The target is a DUF6891 domain-containing protein from Pseudomonadota, possibly a single domain of it.

Target sequence: MNEEEKYILDSIKGWVWSGFYSIVDIREMIYDNLEEGCDEEMLLASIEPEIEKKRLAEKEWPEVTDFDRLHGVFYKLHEEGICALHNAGYTMSDGFEDVSEVVHDAPKDHYHSFCFYHGQDVEGAVNGRGLMIAFGALESDDEKSVQTGKRVAECLSKAGFKVDWDGSIKTRIFLPEIKWQKRTV

Starting design, a 93-residue minibinder: GKKEYEVYVEKAAKGLLEAVEYVRNPKKQEEAERSNSPIEPDKEAISAEIEVEGRPVNVYRLPLDEKAAIRVKFAIKRALKKGYPGEIKEVEQ

The predicted pose of the binder on its target:
Amino acid sequence: MNEEEKYILDSIKGWVWSGFYSIVDIREMIYDNLEEGCDEEMLLASIEPEIEKKRLAEKEWPEVTDFDRLHGVFYKLHEEGICALHNAGYTMSDGFEDVSEVVHDAPKDHYHSFCFYHGQDVEGAVNGRGLMIAFGALESDDEKSVQTGKRVAECLSKAGFKVDWDGSIKTRIFLPEIKWQKRTV
Amino acid sequence: GKKEYEVYVEKAAKGLLEAVEYVRNPKKQEEAERSNSPIEPDKEAISAEIEVEGRPVNVYRLPLDEKAAIRVKFAIKRALKKGYPGEIKEVEQ
């Protein structure tokens, strides 16, 4: 097995355990990442066994998982004018673009702030390394961005998360103990 | 070991720029993991600036191990899906 195949196999496991992707989505992502010399048949065949492993694990998970609590926090934040996005692209720049699209399509003045985590953050969470959450105000205003960070951290703490944040707009909010248990719907 | 690569990155392809900066500088990797901002490109690391069909493209000349080169390859594929040109070429000795 070459290093490219190992990278894609690890990616498939991450996509399955993230809970964000259907088998059709995963097949498309494999096709998008194929390199010449990769065994496509082997990579595609790896999906269903991994999905089955996850389905068995889901039976042991709590009825209300940490992801369900996170989703509840994000829902509340939207009601407060904070655009809170799950799995927003793959990088920080993607996350800002996704926020901009949601804000653009929303009623004028509904949102004043945002928070998100992106696909690389999900990879960390799936592998037990915790979850990083970006945040800020839509206006270029450091004090408003600090207040957004404080509100997001407060809501997460009230939902039962351990929250690690230094209070600075320069660092993301970190959930070091989140258990990534997202059922695929 | 490391081999020499030329990595071609359209200036508008922010995600690809972030991926290149991530692999080239271990200290930026540590900063980027907690940073609440995108990684900014280091202009001094750019070996050439060219134009491809009217688009400004930065050329990086980087020593990369195999895993780092693979990471850049996949970042290029994501950028290409968004319509931004990017390429990686191993430099022959």

All structures and binding effects described here are computed, not measured.

Here K77L, in the binder's third helix, sharply lowers predicted binding relative to the starting design, which serves as the reference. Lys77 rests against target Asn33 and Glu35, forms a salt bridge with Glu35 and hydrogen-bonds to the Leu34 backbone. Leucine can make neither polar interaction, a likely cause, although this candidate cannot be placed reliably on the target.

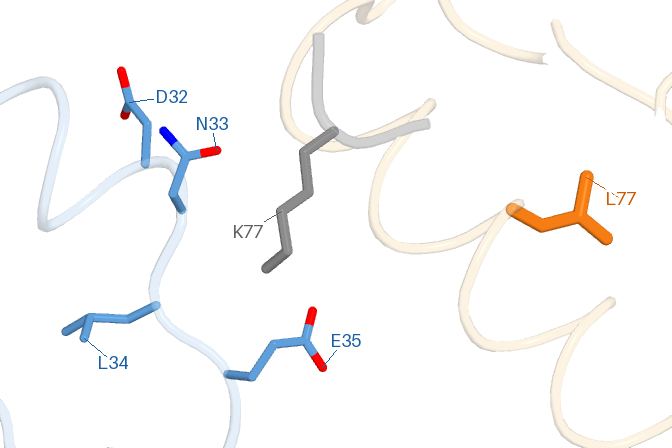
K77L overlaid on the reference pose near target Asp32, Asn33, Leu34 and Glu35, with the old side chain gray, the new one orange and target residues blue. Only one of the repeated predictions is pictured each time, with dashes for its possible hydrogen bonds; the discussion ignores those that don't recur across predictions.

Predicted affinity after I70L stands far below that of the reference. Ile70, also in the third helix, touches target Glu3, Glu4 and Tyr7, whereas leucine misses Tyr7. As the two side chains are equally large, the position of the branch seems to matter.

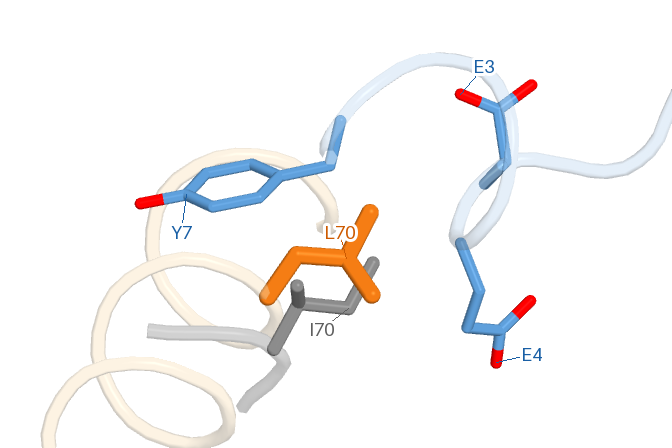
I70L beside target Glu3, Glu4 and Tyr7.

The modelled consequence of N36R is greatly weakened binding. From a binder loop, Asn36 hydrogen-bonds to the backbone of target Phe135 and Ile169, pairs its own backbone with that of Lys170, and nestles against Phe135 and Lys170 through Arg172. Arginine is probably too long for this niche, though the candidate has no dependable pose to confirm it.

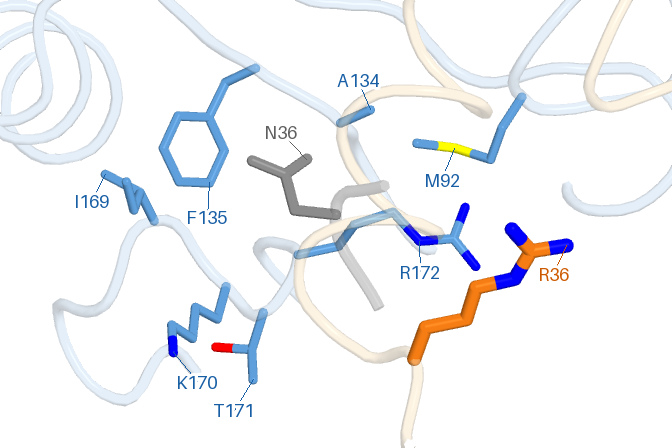
N36R overlaid on the reference pose, with target Phe135 and Ile169 through Arg172.

In terms of binding the target, S35D is expected to make the binder far inferior to the reference. Both serine and aspartate at this loop position hydrogen-bond through their backbone to target Arg172, so the contacts do not explain the loss. The added charge or bulk may suit the loop poorly.

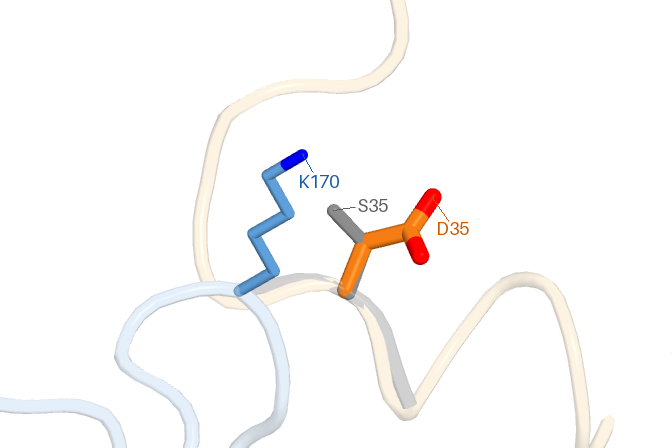
S35D beside target Lys170.

Incorporating R34M is predicted to reduce affinity substantially. This second-helix position keeps its backbone pairing with target Arg172 but loses its side-chain contact with Met132. New contacts elsewhere, including binder Arg71 against target Tyr7, apparently do not compensate. The starting design remains the reference.

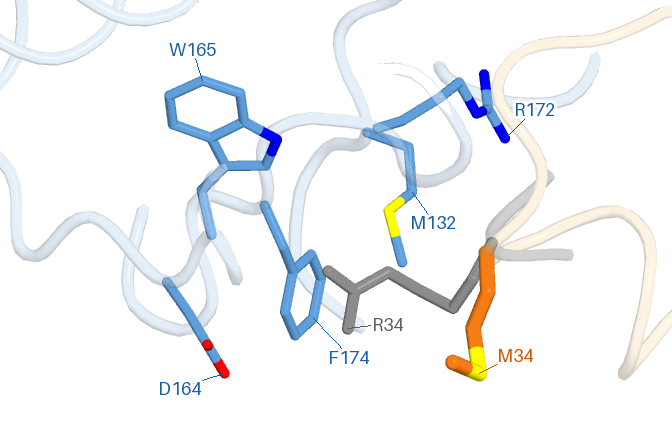
R34M among target Met132, Asp164, Trp165, Arg172 and Phe174.

Here Y22Q raises predicted binding, and the candidate becomes the reference. Tyr22, in the first helix, has no consistent partner, while glutamine hydrogen-bonds to target Gln120. A smaller, flexible amide plausibly fits this polar neighbor better. Binder Lys82 also gains a salt bridge with target Glu97, which may contribute.

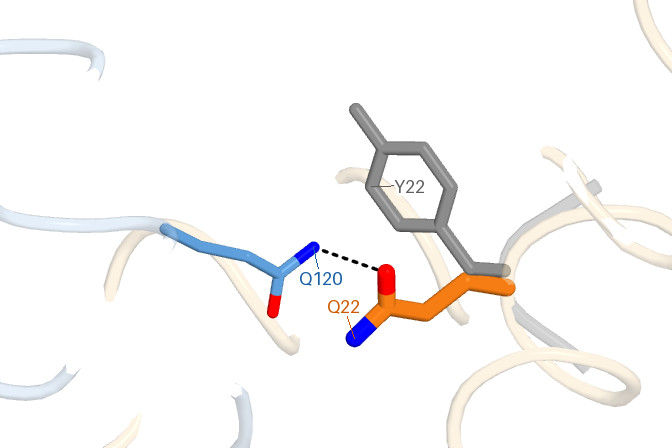
Y22Q beside target Gln120.

Computed affinity after E18T stands roughly level with that of the reference, so the substitution is not kept. Glu18, in the first helix, hydrogen-bonds to target Thr91 and Ser93, while the shorter threonine only leans on Thr91. Meanwhile, binder Arg34 gains contacts with target Met132, Thr171 and Arg172, perhaps offsetting the lost bonds.

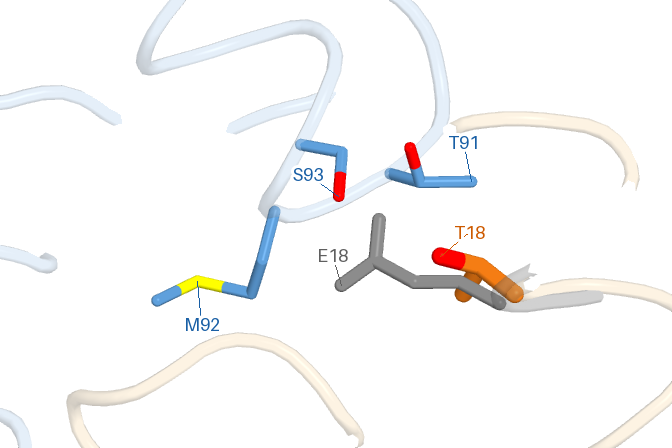
E18T beside target Thr91, Met92 and Ser93.

The predicted consequence of I70Q is much weaker binding. Glutamine retains contact with target Glu4 and Tyr7 but not Glu3, and the bridge from binder Lys82 to target Glu97 disappears. Touching Tyr7 is evidently not enough. Together with I70L, this suggests that the site prefers isoleucine's particular nonpolar shape.

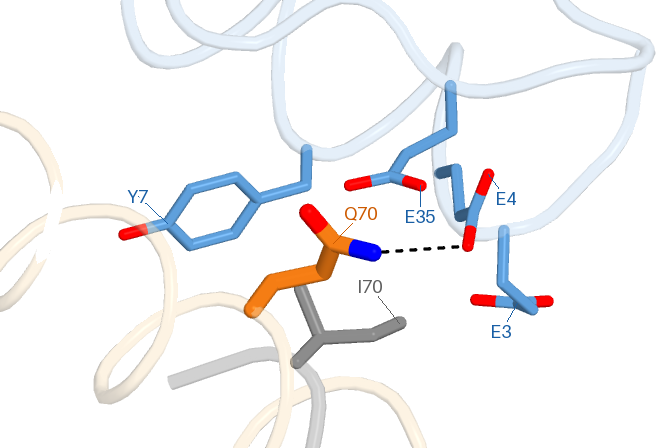
I70Q among target Glu3, Glu4, Tyr7 and Glu35.

For binding the target, F74Y is expected to leave the binder about on par with the reference. Phe74, in the third helix, lies against target Tyr7, Ile8 and Asn33. Tyrosine preserves that packing, reaches Glu4 and hydrogen-bonds to the Asn33 backbone. Those gains may be cancelled by hydrogen bonds lost at binder Glu18, Gln22 and Ala32. Phenylalanine stays.

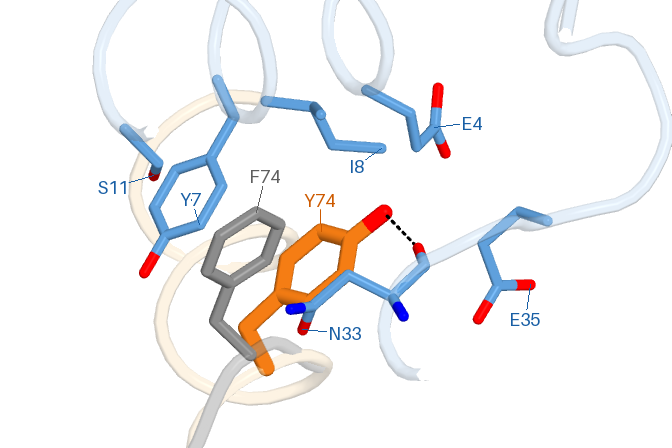
F74Y among target Glu4, Tyr7, Ile8, Ser11, Asn33 and Glu35.

Incorporating K67R is predicted to boost affinity, and it joins Y22Q in the reference. Lys67, in the third helix, only grazes target Glu3, whereas arginine settles against Tyr7. Its flat guanidinium group suits an aromatic ring, which may explain the gain even though binder Gln22 loses its hydrogen bond to target Gln120.

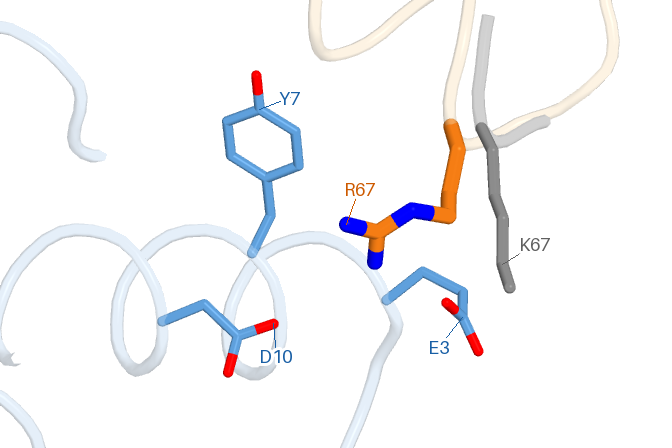
K67R beside target Glu3, Tyr7 and Asp10.

Here E33I keeps modelled binding about steady and is not carried forward. This second-helix residue hydrogen-bonds to target Arg172 through its backbone, which isoleucine does too, so the side chain probably matters little. Additions elsewhere, including the restored bond from binder Gln22 to target Gln120, bring no clear benefit.

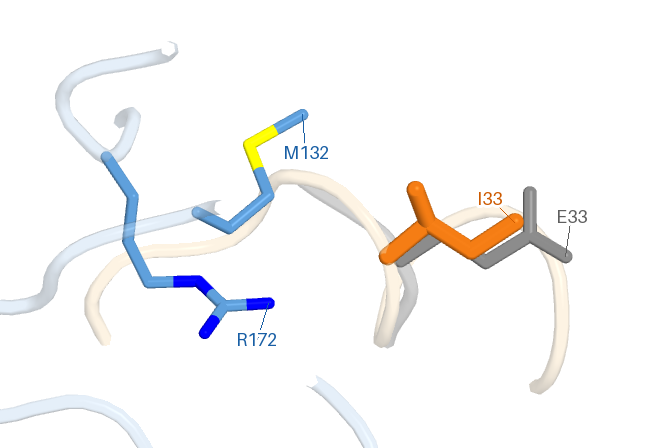
E33I beside target Met132 and Arg172.

Predicted affinity after Q22H falls far below that of the reference. Gln22 makes only glancing contact with target Gln120 in this reference, and histidine finds no lasting partner. Binder Ala32 also loses its backbone bond to target Arg172, while Arg34 gains bonds nearby. These changes hardly explain so large a drop, but both tyrosine and histidine trail glutamine, suggesting that rigid rings fit poorly here.

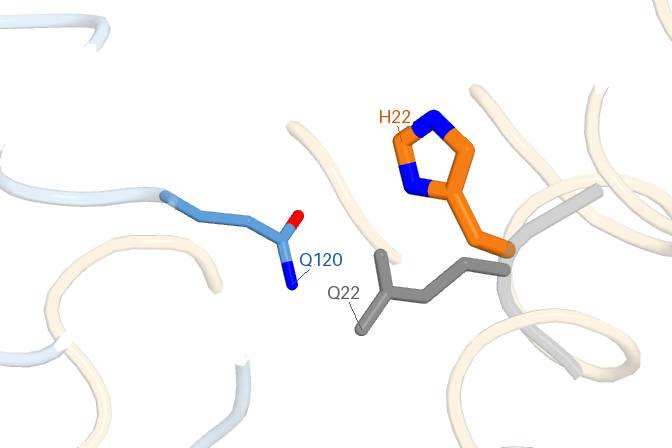
Q22H beside target Gln120.

The expected consequence of K81R is weakened binding. In the reference, third-helix Lys81 forms salt bridges with target Glu28 and Asp32. Arginine holds neither despite carrying the same charge, and binder Arg67 slips off target Tyr7. This acidic patch seems to depend on where the charge is placed.

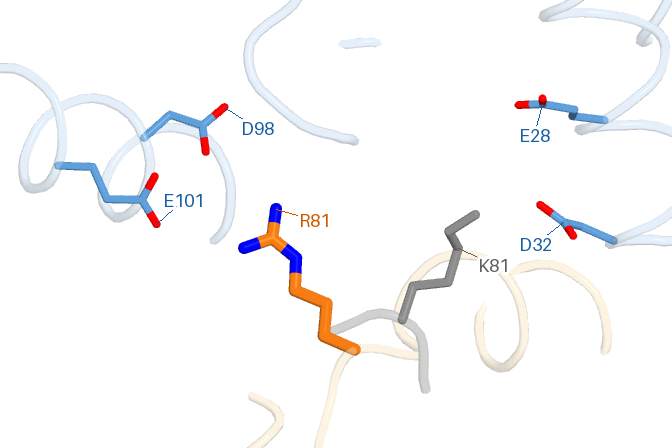
K81R among target Glu28, Asp32, Asp98 and Glu101.

In terms of predicted binding, N36Y makes the binder far inferior to the reference. Tyrosine touches target Phe114 and Ile169 but makes none of asparagine's hydrogen bonds. The binder shifts, and its Ala32 and Ser35 lose their backbone bonds to target Arg172. As with arginine, a bulky residue appears unable to replace a small amide that bonds to the target's backbone.

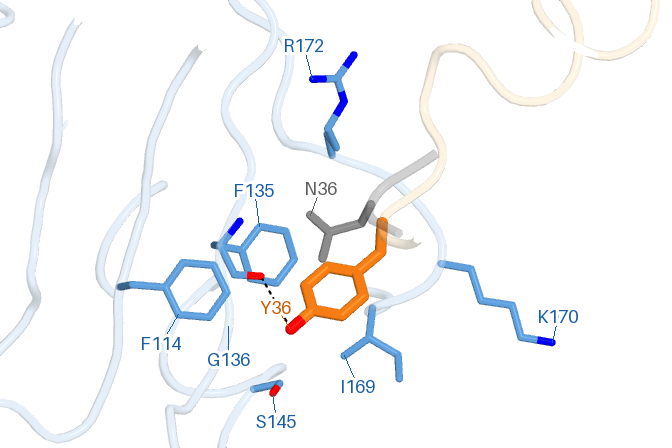
N36Y among target Phe114, Phe135, Ile169, Lys170 and Arg172.

Incorporating A19I is predicted to boost affinity, and the substitution is kept. Ala19, in the first helix, has no stable contact, while isoleucine reaches target Tyr90 and Thr91, presumably filling space that a methyl group leaves open. Binder Glu18 now also touches target Thr91, binder Arg67 forms a salt bridge with target Asp10, and binder Arg71 hydrogen-bonds to target Gln120, so some of the benefit may be indirect.

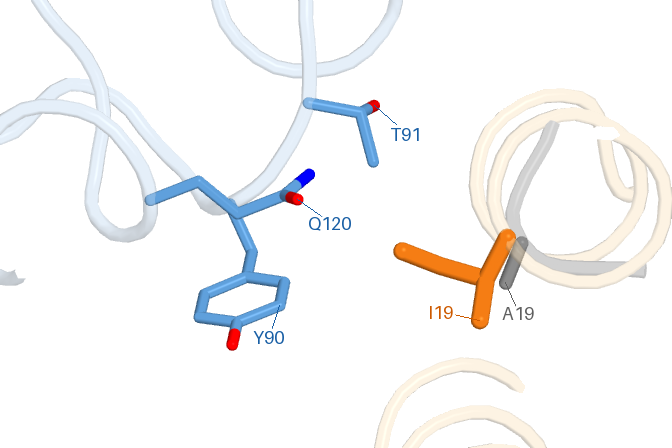
A19I beside target Tyr90, Thr91 and Gln120.

The best design overall is A19I+Y22Q+K67R. It is predicted to bind far better than the starting design, and its interface is modelled with confidence.

Final sequence: GKKEYEVYVEKAAKGLLEIVEQVRNPKKQEEAERSNSPIEPDKEAISAEIEVEGRPVNVYRLPLDERAAIRVKFAIKRALKKGYPGEIKEVEQ

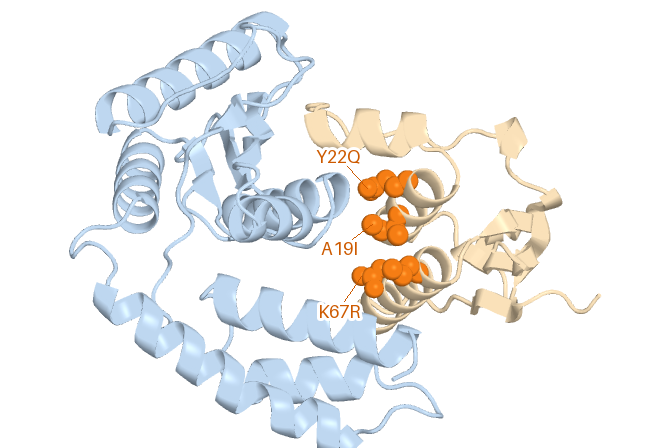
The whole final complex, with the target pale blue, the binder pale orange and the A19I+Y22Q+K67R side chains as orange spheres.

The predictions favor a binder that keeps the small amide of Asn36 against the backbone of target Phe135 and Ile169, with the backbone of binder residues 32 to 35 engaging target Arg172. Within that stretch, position 33 accepts isoleucine, but arginine is strongly preferred to methionine at 34, as is serine to aspartate at 35.

On the binder's third helix, they favor Arg67, Ile70 and either phenylalanine or tyrosine at 74, all gathered around target Tyr7. Lysines at 77 and 81 suit target Glu35, Glu28 and Asp32. Binder Lys73 and Lys82 also meet acidic residues and Pro38 covers target Met92 and Phe96, though these positions are untested. On the first helix, the preference is for a branched hydrophobic residue at 19 against target Tyr90 and Thr91 and glutamine at 22 near target Gln120, while 18 tolerates threonine.

The predictions argue against bulk at binder position 36, rings at 22, leucine at 77 and glutamine at 70. They also caution against assuming that similar side chains are interchangeable: leucine is a poor stand-in for Ile70, and exchanging lysine for arginine helps predicted binding at 67 but hurts it at 81.